# Designing a minibinder for a Leptotrichia trevisanii lytic transglycosylase

The target is a soluble lytic murein transglycosylase and related regulatory protein from Leptotrichia trevisanii, possibly a single domain of it.

Target sequence: MINYIIKSSGGKTSRSDAQKIVNTVNRVSSQYNFPPAYIYGIIEAESNFRNLPANRADARGVMQVTPGTSAAQVGCTGNLYNIEYNIECGVKYFDWMRKNASHYGIKNLSDLAAAYNCGPGCFKSGRWKNLSETTNYIKKVPAYGNKITSTAGLIST

Starting binder: EIPAEEFERRLFDVLRLLHDDDKASLAKARKILEDLLSRTTDPERKKRIERRLRAAREKEKQQ

Here is the predicted structure of the unmutated complex.
Amino acid sequence: MINYIIKSSGGKTSRSDAQKIVNTVNRVSSQYNFPPAYIYGIIEAESNFRNLPANRADARGVMQVTPGTSAAQVGCTGNLYNIEYNIECGVKYFDWMRKNASHYGIKNLSDLAAAYNCGPGCFKSGRWKNLSETTNYIKKVPAYGNKITSTAGLIST
Amino acid sequence: EIPAEEFERRLFDVLRLLHDDDKASLAKARKILEDLLSRTTDPERKKRIERRLRAAREKEKQQ
């Protein structure tokens, strides 16, 4: 997994940071009962495992967490450029969306990914269906997850 | 300064409006935040309000 992360990042993510990503994803996916491949797929789709600076929407780090919405919703006031903290907050927000799934019309992991990418209200309105970024995102997440699973080698046996 | 319970309740209402993410909800969220900011002197409270204002403005641009 570490070599996959380094390759996906174009060498921009150090071996040490890749190890932090792996350790954190394994811990929080177990803690919140998410498939690890799904969380890895989200991180790859958001950043290619790079600790990205704030974009125009103020999305930060490997999971592109926003201070004013997703982080605020789950009480995350710490440093979103800390890789471990960023992943913890991002998965915590996924758990919040899942617990509120009926309100936003979220029915499965594909819907949950769309809601993360464009916002839960955007998902609920159906507007996401006209956004090529979001419609591509929900294809990328499972595609990356499948590639990660098959590349692990030991799982395919 | 606004009492802590009222401040937290109003910020919770704002987050709900930001997550609804329609033009009316965003406009209402922004009005609440601007009112809170005008009535707030605590730097940490101002920071929390300003983060949400930035989110509201960015979402409005995407409408």

All structures and binding outcomes here are computed predictions, not laboratory measurements.

## 1. D21S

Would D21S be expected to raise or lower binding relative to the starting design?

Prediction: Lower it, most likely. The binder's loop residue Asp21 rests on target Gly121 and forms a salt bridge with Arg127. Neutral serine cannot replace that charge pairing, which may explain why the variant has no reliable placement. The working design remains the starting sequence.

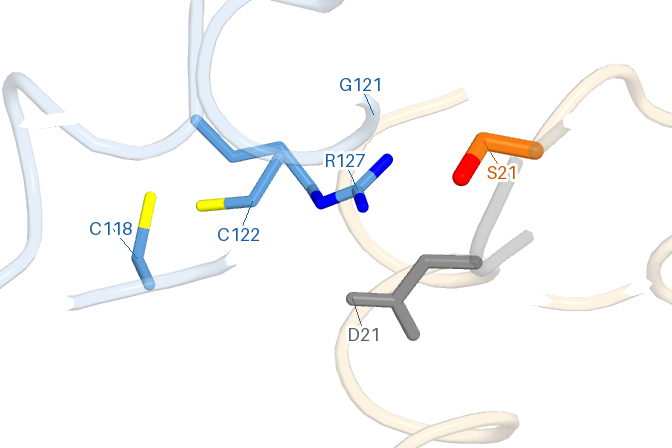
D21S near target Gly121 and Arg127, with the old side chain gray, the new one orange and target residues blue. Here and below, any dashes link polar atoms that lie close in one sampled model; the text counts only contacts that most of the models share.

## 2. L15V+D21M

Would I regret ordering L15V+D21M?

Prediction: Probably; binding gets much worse, and the docking is uncertain. Valine shortens the first-helix side chain touching target Ala72, while methionine, like serine, removes the charge facing Arg127. Either could contribute, and both are dropped.

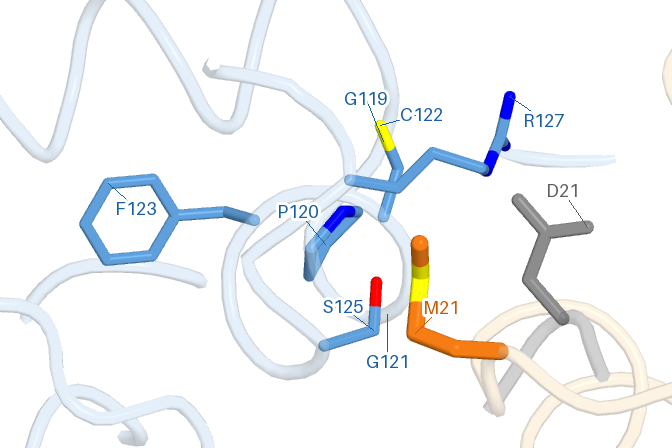
D21M, overlaid on the earlier design's pose, near target Gly121 and Arg127.

## 3. L18D+D20E

Would L18D+D20E compromise the binder's hold?

Prediction: Yes, likely severely, leaving no dependable binding mode. In the first helix, Leu18 lies against target Thr69, while Asp20 only grazes target His103, Tyr104 and Gly121. Putting a charge at a nonpolar contact could be costly, but this variant cannot separate the mutations. It is discarded.

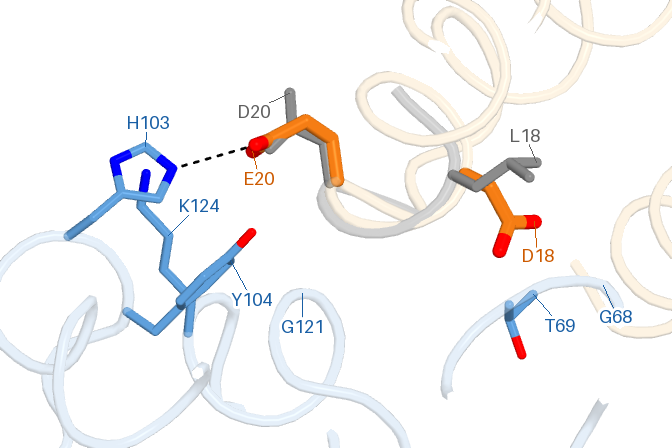
L18D+D20E near target Thr69, His103 and Tyr104.

## 4. D20E

What is the effect of D20E alone?

Prediction: Positive. Glutamate keeps the charge and adds a methylene, apparently enough reach to turn a glancing contact into a hydrogen bond with target His103. This points to L18D as the previous variant's problem. D20E joins the working design.

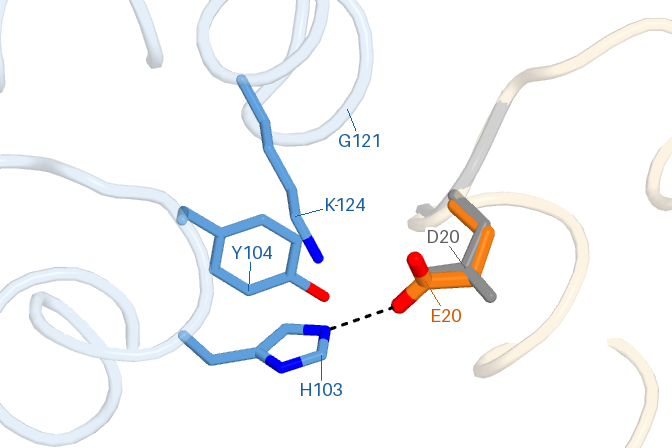
D20E near target His103 and Tyr104.

## 5. H19V+A55H

Does H19V+A55H enhance binding?

Prediction: No, it reduces binding sharply, and the complex cannot be placed with confidence. Binder His19 nestles among target Thr69, Gln73, Tyr93, Trp96 and Pro120, hydrogen-bonds to Tyr93, and makes a backbone-to-backbone bond with Gly121. Valine lacks its ring and polar nitrogens. However, enlarging third-helix Ala55 could also crowd target Gly68 and Thr69. Neither mutation stays.

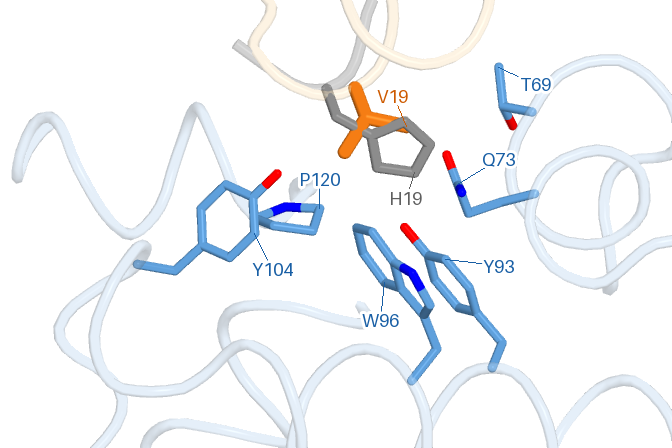
H19V among target Gln73, Tyr93, Trp96 and Pro120.

## 6. L18F

Does L18F damage the interface?

Prediction: Yes, binding likely suffers badly, with no trustworthy pose. Phenylalanine is hydrophobic like leucine, so the trouble is probably shape: a broad, rigid ring may not fit against target Thr69. Leu18 stays.

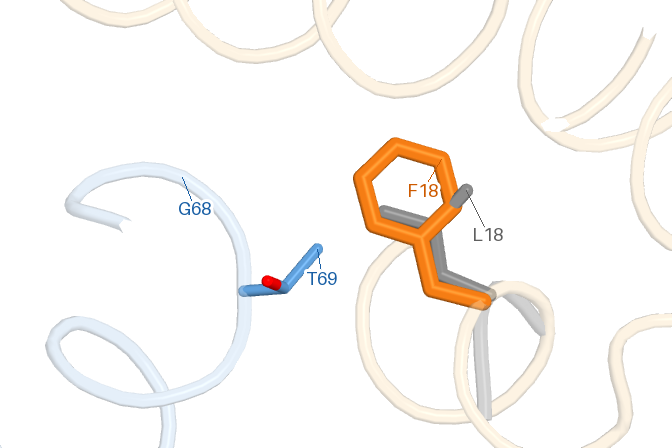
L18F beside target Gly68 and Thr69.

## 7. E58Y+Q62R

Would E58Y+Q62R raise or lower binding relative to the working design?

Prediction: Raise it, most likely. In the third helix, Tyr58 gives up glutamate's salt bridge with target Arg56 but still lies against Arg56 and Ala57. Position 62 trades a faint contact with target Arg127 for one with Glu133. A ring may suit arginine's flat guanidinium group, though neither mutation can be credited alone. Both are carried forward.

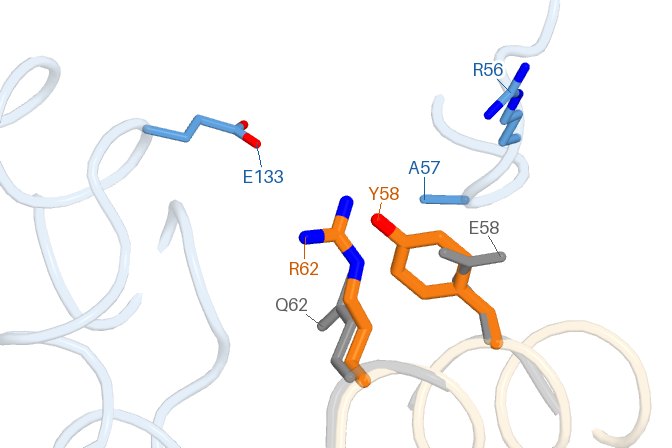
E58Y+Q62R with target Arg56, Ala57 and Glu133.

## 8. R51P+Y58P

Is R51P+Y58P an order I would regret?

Prediction: Probably; binding gets far worse. Pro51 still touches target Pro67, but Pro58 loses Arg56 and Ala57. Elsewhere, binder Glu20 loses its bond to His103, and new hydrogen bonds from binder His19 to Gln73 and binder Asp21 to Ser125 do not compensate. Prolines lack a backbone NH and plausibly distort the third helix. Both are rejected.

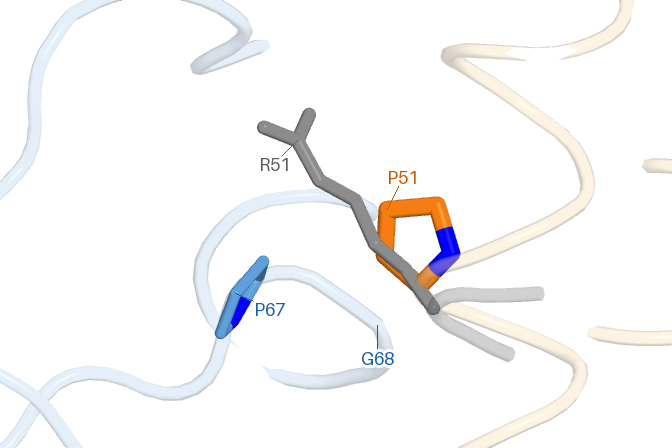
R51P beside target Pro67 and Gly68.

## 9. L15T+E20H

Would L15T+E20H weaken the hold on the target?

Prediction: Yes, it likely would. The smaller, polar Thr15 touches target Gln73 instead of Ala72. His20 loses the hydrogen bond to target His103 and merely brushes Gly121. Either loss could matter, and the working design is unchanged.

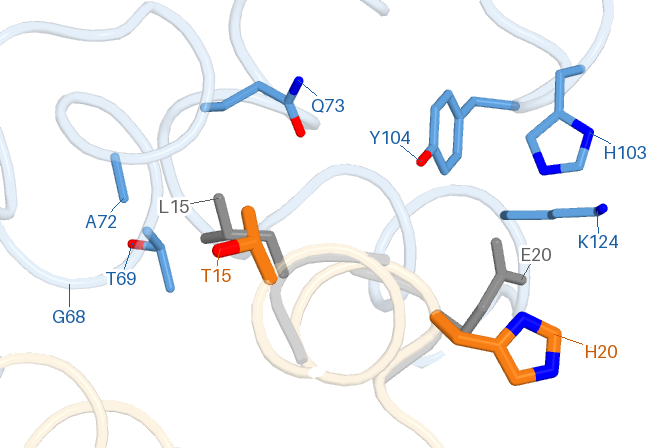
L15T+E20H near target Ala72, Gln73 and His103.

## 10. K61R

How does K61R affect binding?

Prediction: Neutral. Third-helix Lys61 has no lasting target contact, and arginine only skims target Arg56. Keeping the same charge at the interface's edge seems to matter little, and Lys61 stays.

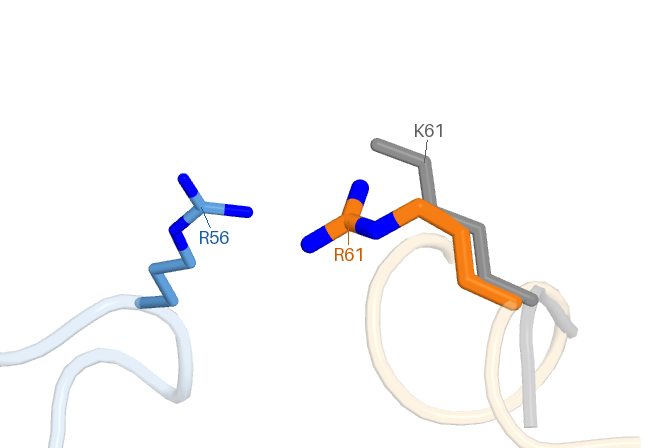
K61R near target Arg56.

## 11. L18F+E20L

Does L18F+E20L improve binding?

Prediction: No, it greatly reduces binding and leaves the docking unresolved. Leu20 cannot make glutamate's hydrogen bond to target His103. Yet L18F, opposite target Thr69, is already very damaging alone, so the cost of E20L is unknown. Neither is kept.

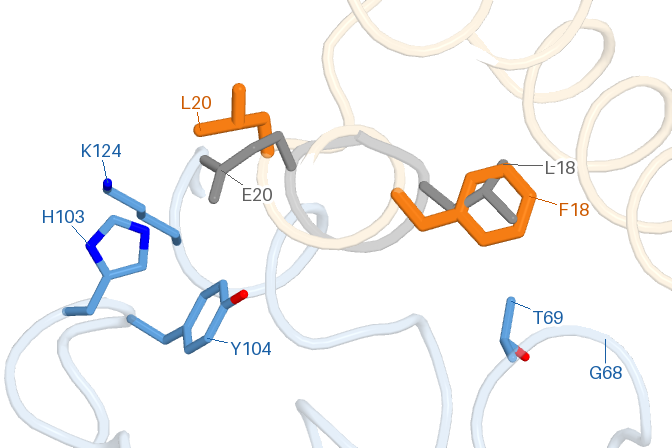
L18F+E20L, overlaid on the earlier design's pose, near target Thr69 and His103.

## 12. L15R+R62K

Can you tell whether L15R+R62K harms the interface?

Prediction: Yes, binding likely suffers heavily. Arg15 shifts from target Ala72 to Gln73, Lys62 loses arginine's faint touch on Glu133, and binder His19 leaves Thr69. A long, charged side chain may suit the small nonpolar Ala72 poorly, although its effect is not isolated. The variant is set aside.

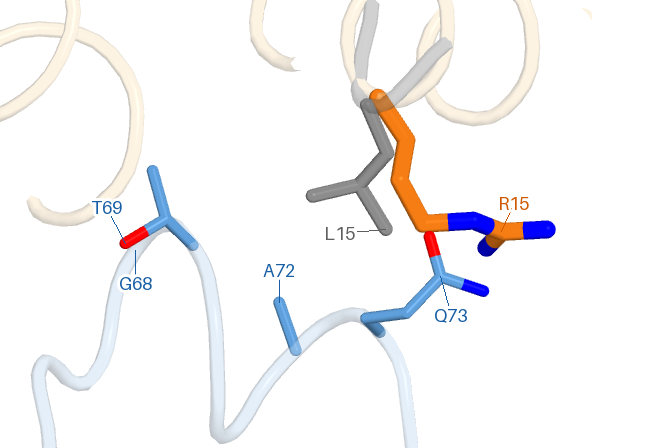
L15R near target Ala72 and Gln73.

## 13. R51A+A55S

Would R51A+A55S be expected to strengthen or weaken binding?

Prediction: Strengthen it, most likely. Ala51 keeps the contact with target Pro67 while removing a positive charge near target Arg60, plausibly easing repulsion. Ser55 settles against target Gly68, which alanine only grazed. The gain comes even though binder His19 leaves Thr69 and binder Arg62 approaches the like-charged Arg127. The mutations enter the working design together, their separate shares unknown.

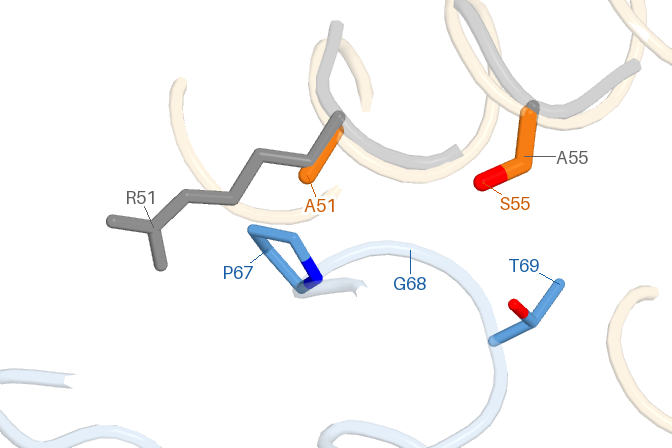
R51A+A55S beside target Pro67, Gly68 and Thr69.

## 14. A51K

Would I be sorry to have ordered A51K?

Prediction: Probably; binding gets worse. Lysine touches target Pro67 just as alanine does, so the contacts do not explain the drop. Restoring length and positive charge in the vicinity of target Arg60 is a possible cause. Ala51 stays.

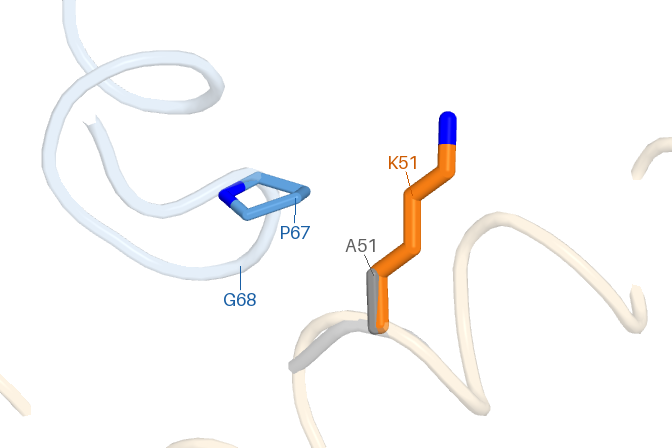
A51K beside target Pro67 and Gly68.

## 15. R10A+L36V

Would R10A+L36V loosen the binder's hold?

Prediction: Unlikely; the hold probably stays about the same. Neither position 10 in the first helix nor position 36 in the second engages the target steadily, before or after. The mutations are not adopted.

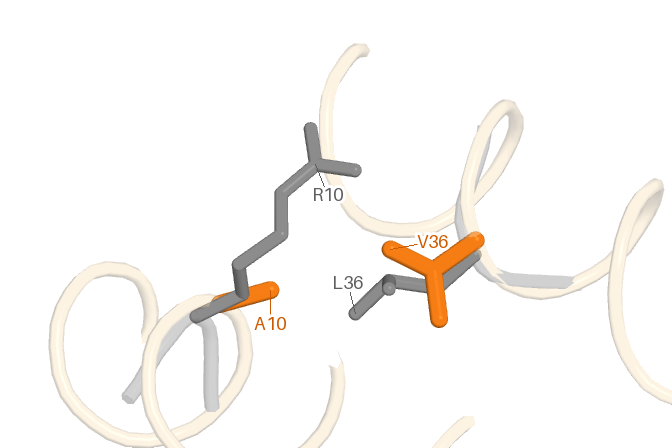
R10A+L36V, with no target residue close enough to draw.

## 16. A51F+R62Y

What does A51F+R62Y do to binding?

Prediction: Negative. Phe51 still meets target Pro67. In the working design, Arg62 now hydrogen-bonds to the backbone of target Cys118, whereas Tyr62 bonds to Arg56 instead. Binder Asp21 also loses a backbone hydrogen bond with Arg127, and binder Arg54 packs less against Asp58. Bulk at 51 or the lost arginine could be responsible. Both mutations are dropped.

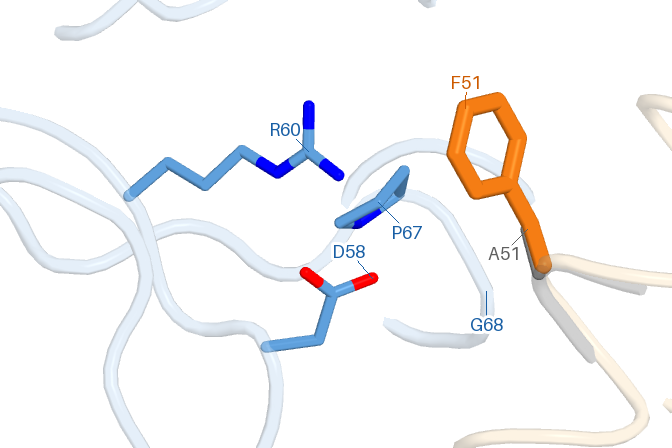
A51F near target Asp58, Arg60 and Pro67.

## What the target wants

The best design carries D20E+R51A+A55S+E58Y+Q62R. It has a confidently modelled interface and is predicted to bind far better than the start.

Final binder: EIPAEEFERRLFDVLRLLHEDDKASLAKARKILEDLLSRTTDPERKKRIEARLRSARYKEKRQ

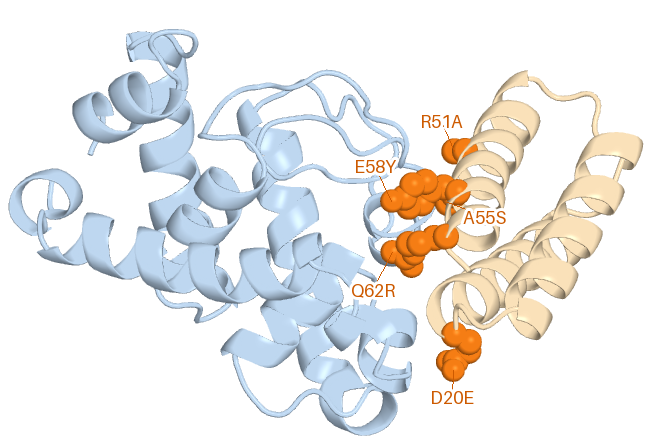
The final complex, with the target pale blue, the binder pale orange and side chains that differ from the start as orange spheres.

Along the binder's first helix and adjoining loop, the predictions favor Leu15 on target Ala72, Leu18 on Thr69, and His19 among Gln73, Tyr93, Trp96 and Pro120. They also favor an acid long enough to reach target His103 at position 20, and aspartate facing Arg127 at 21. Single mutations support the choices at 18, 20 and 21, while the evidence for 15 and 19 comes from pairs.

Along the third helix, they favor small residues, Ala51 and Ser55, against target Pro67 and Gly68. Tyr58 covers target Arg56 and Ala57, and Arg62 reaches the backbone of Cys118. Binder Arg52 on Gly68 and Arg54, salt-bridged to target Asp58, complete the interface but are never varied.

The predictions discourage an acid or aromatic ring at 18, losing the charge at 21, lysine and possibly other large residues at 51, and prolines in the third helix. The mutations tried at 10, 36 and 61 make little predicted difference.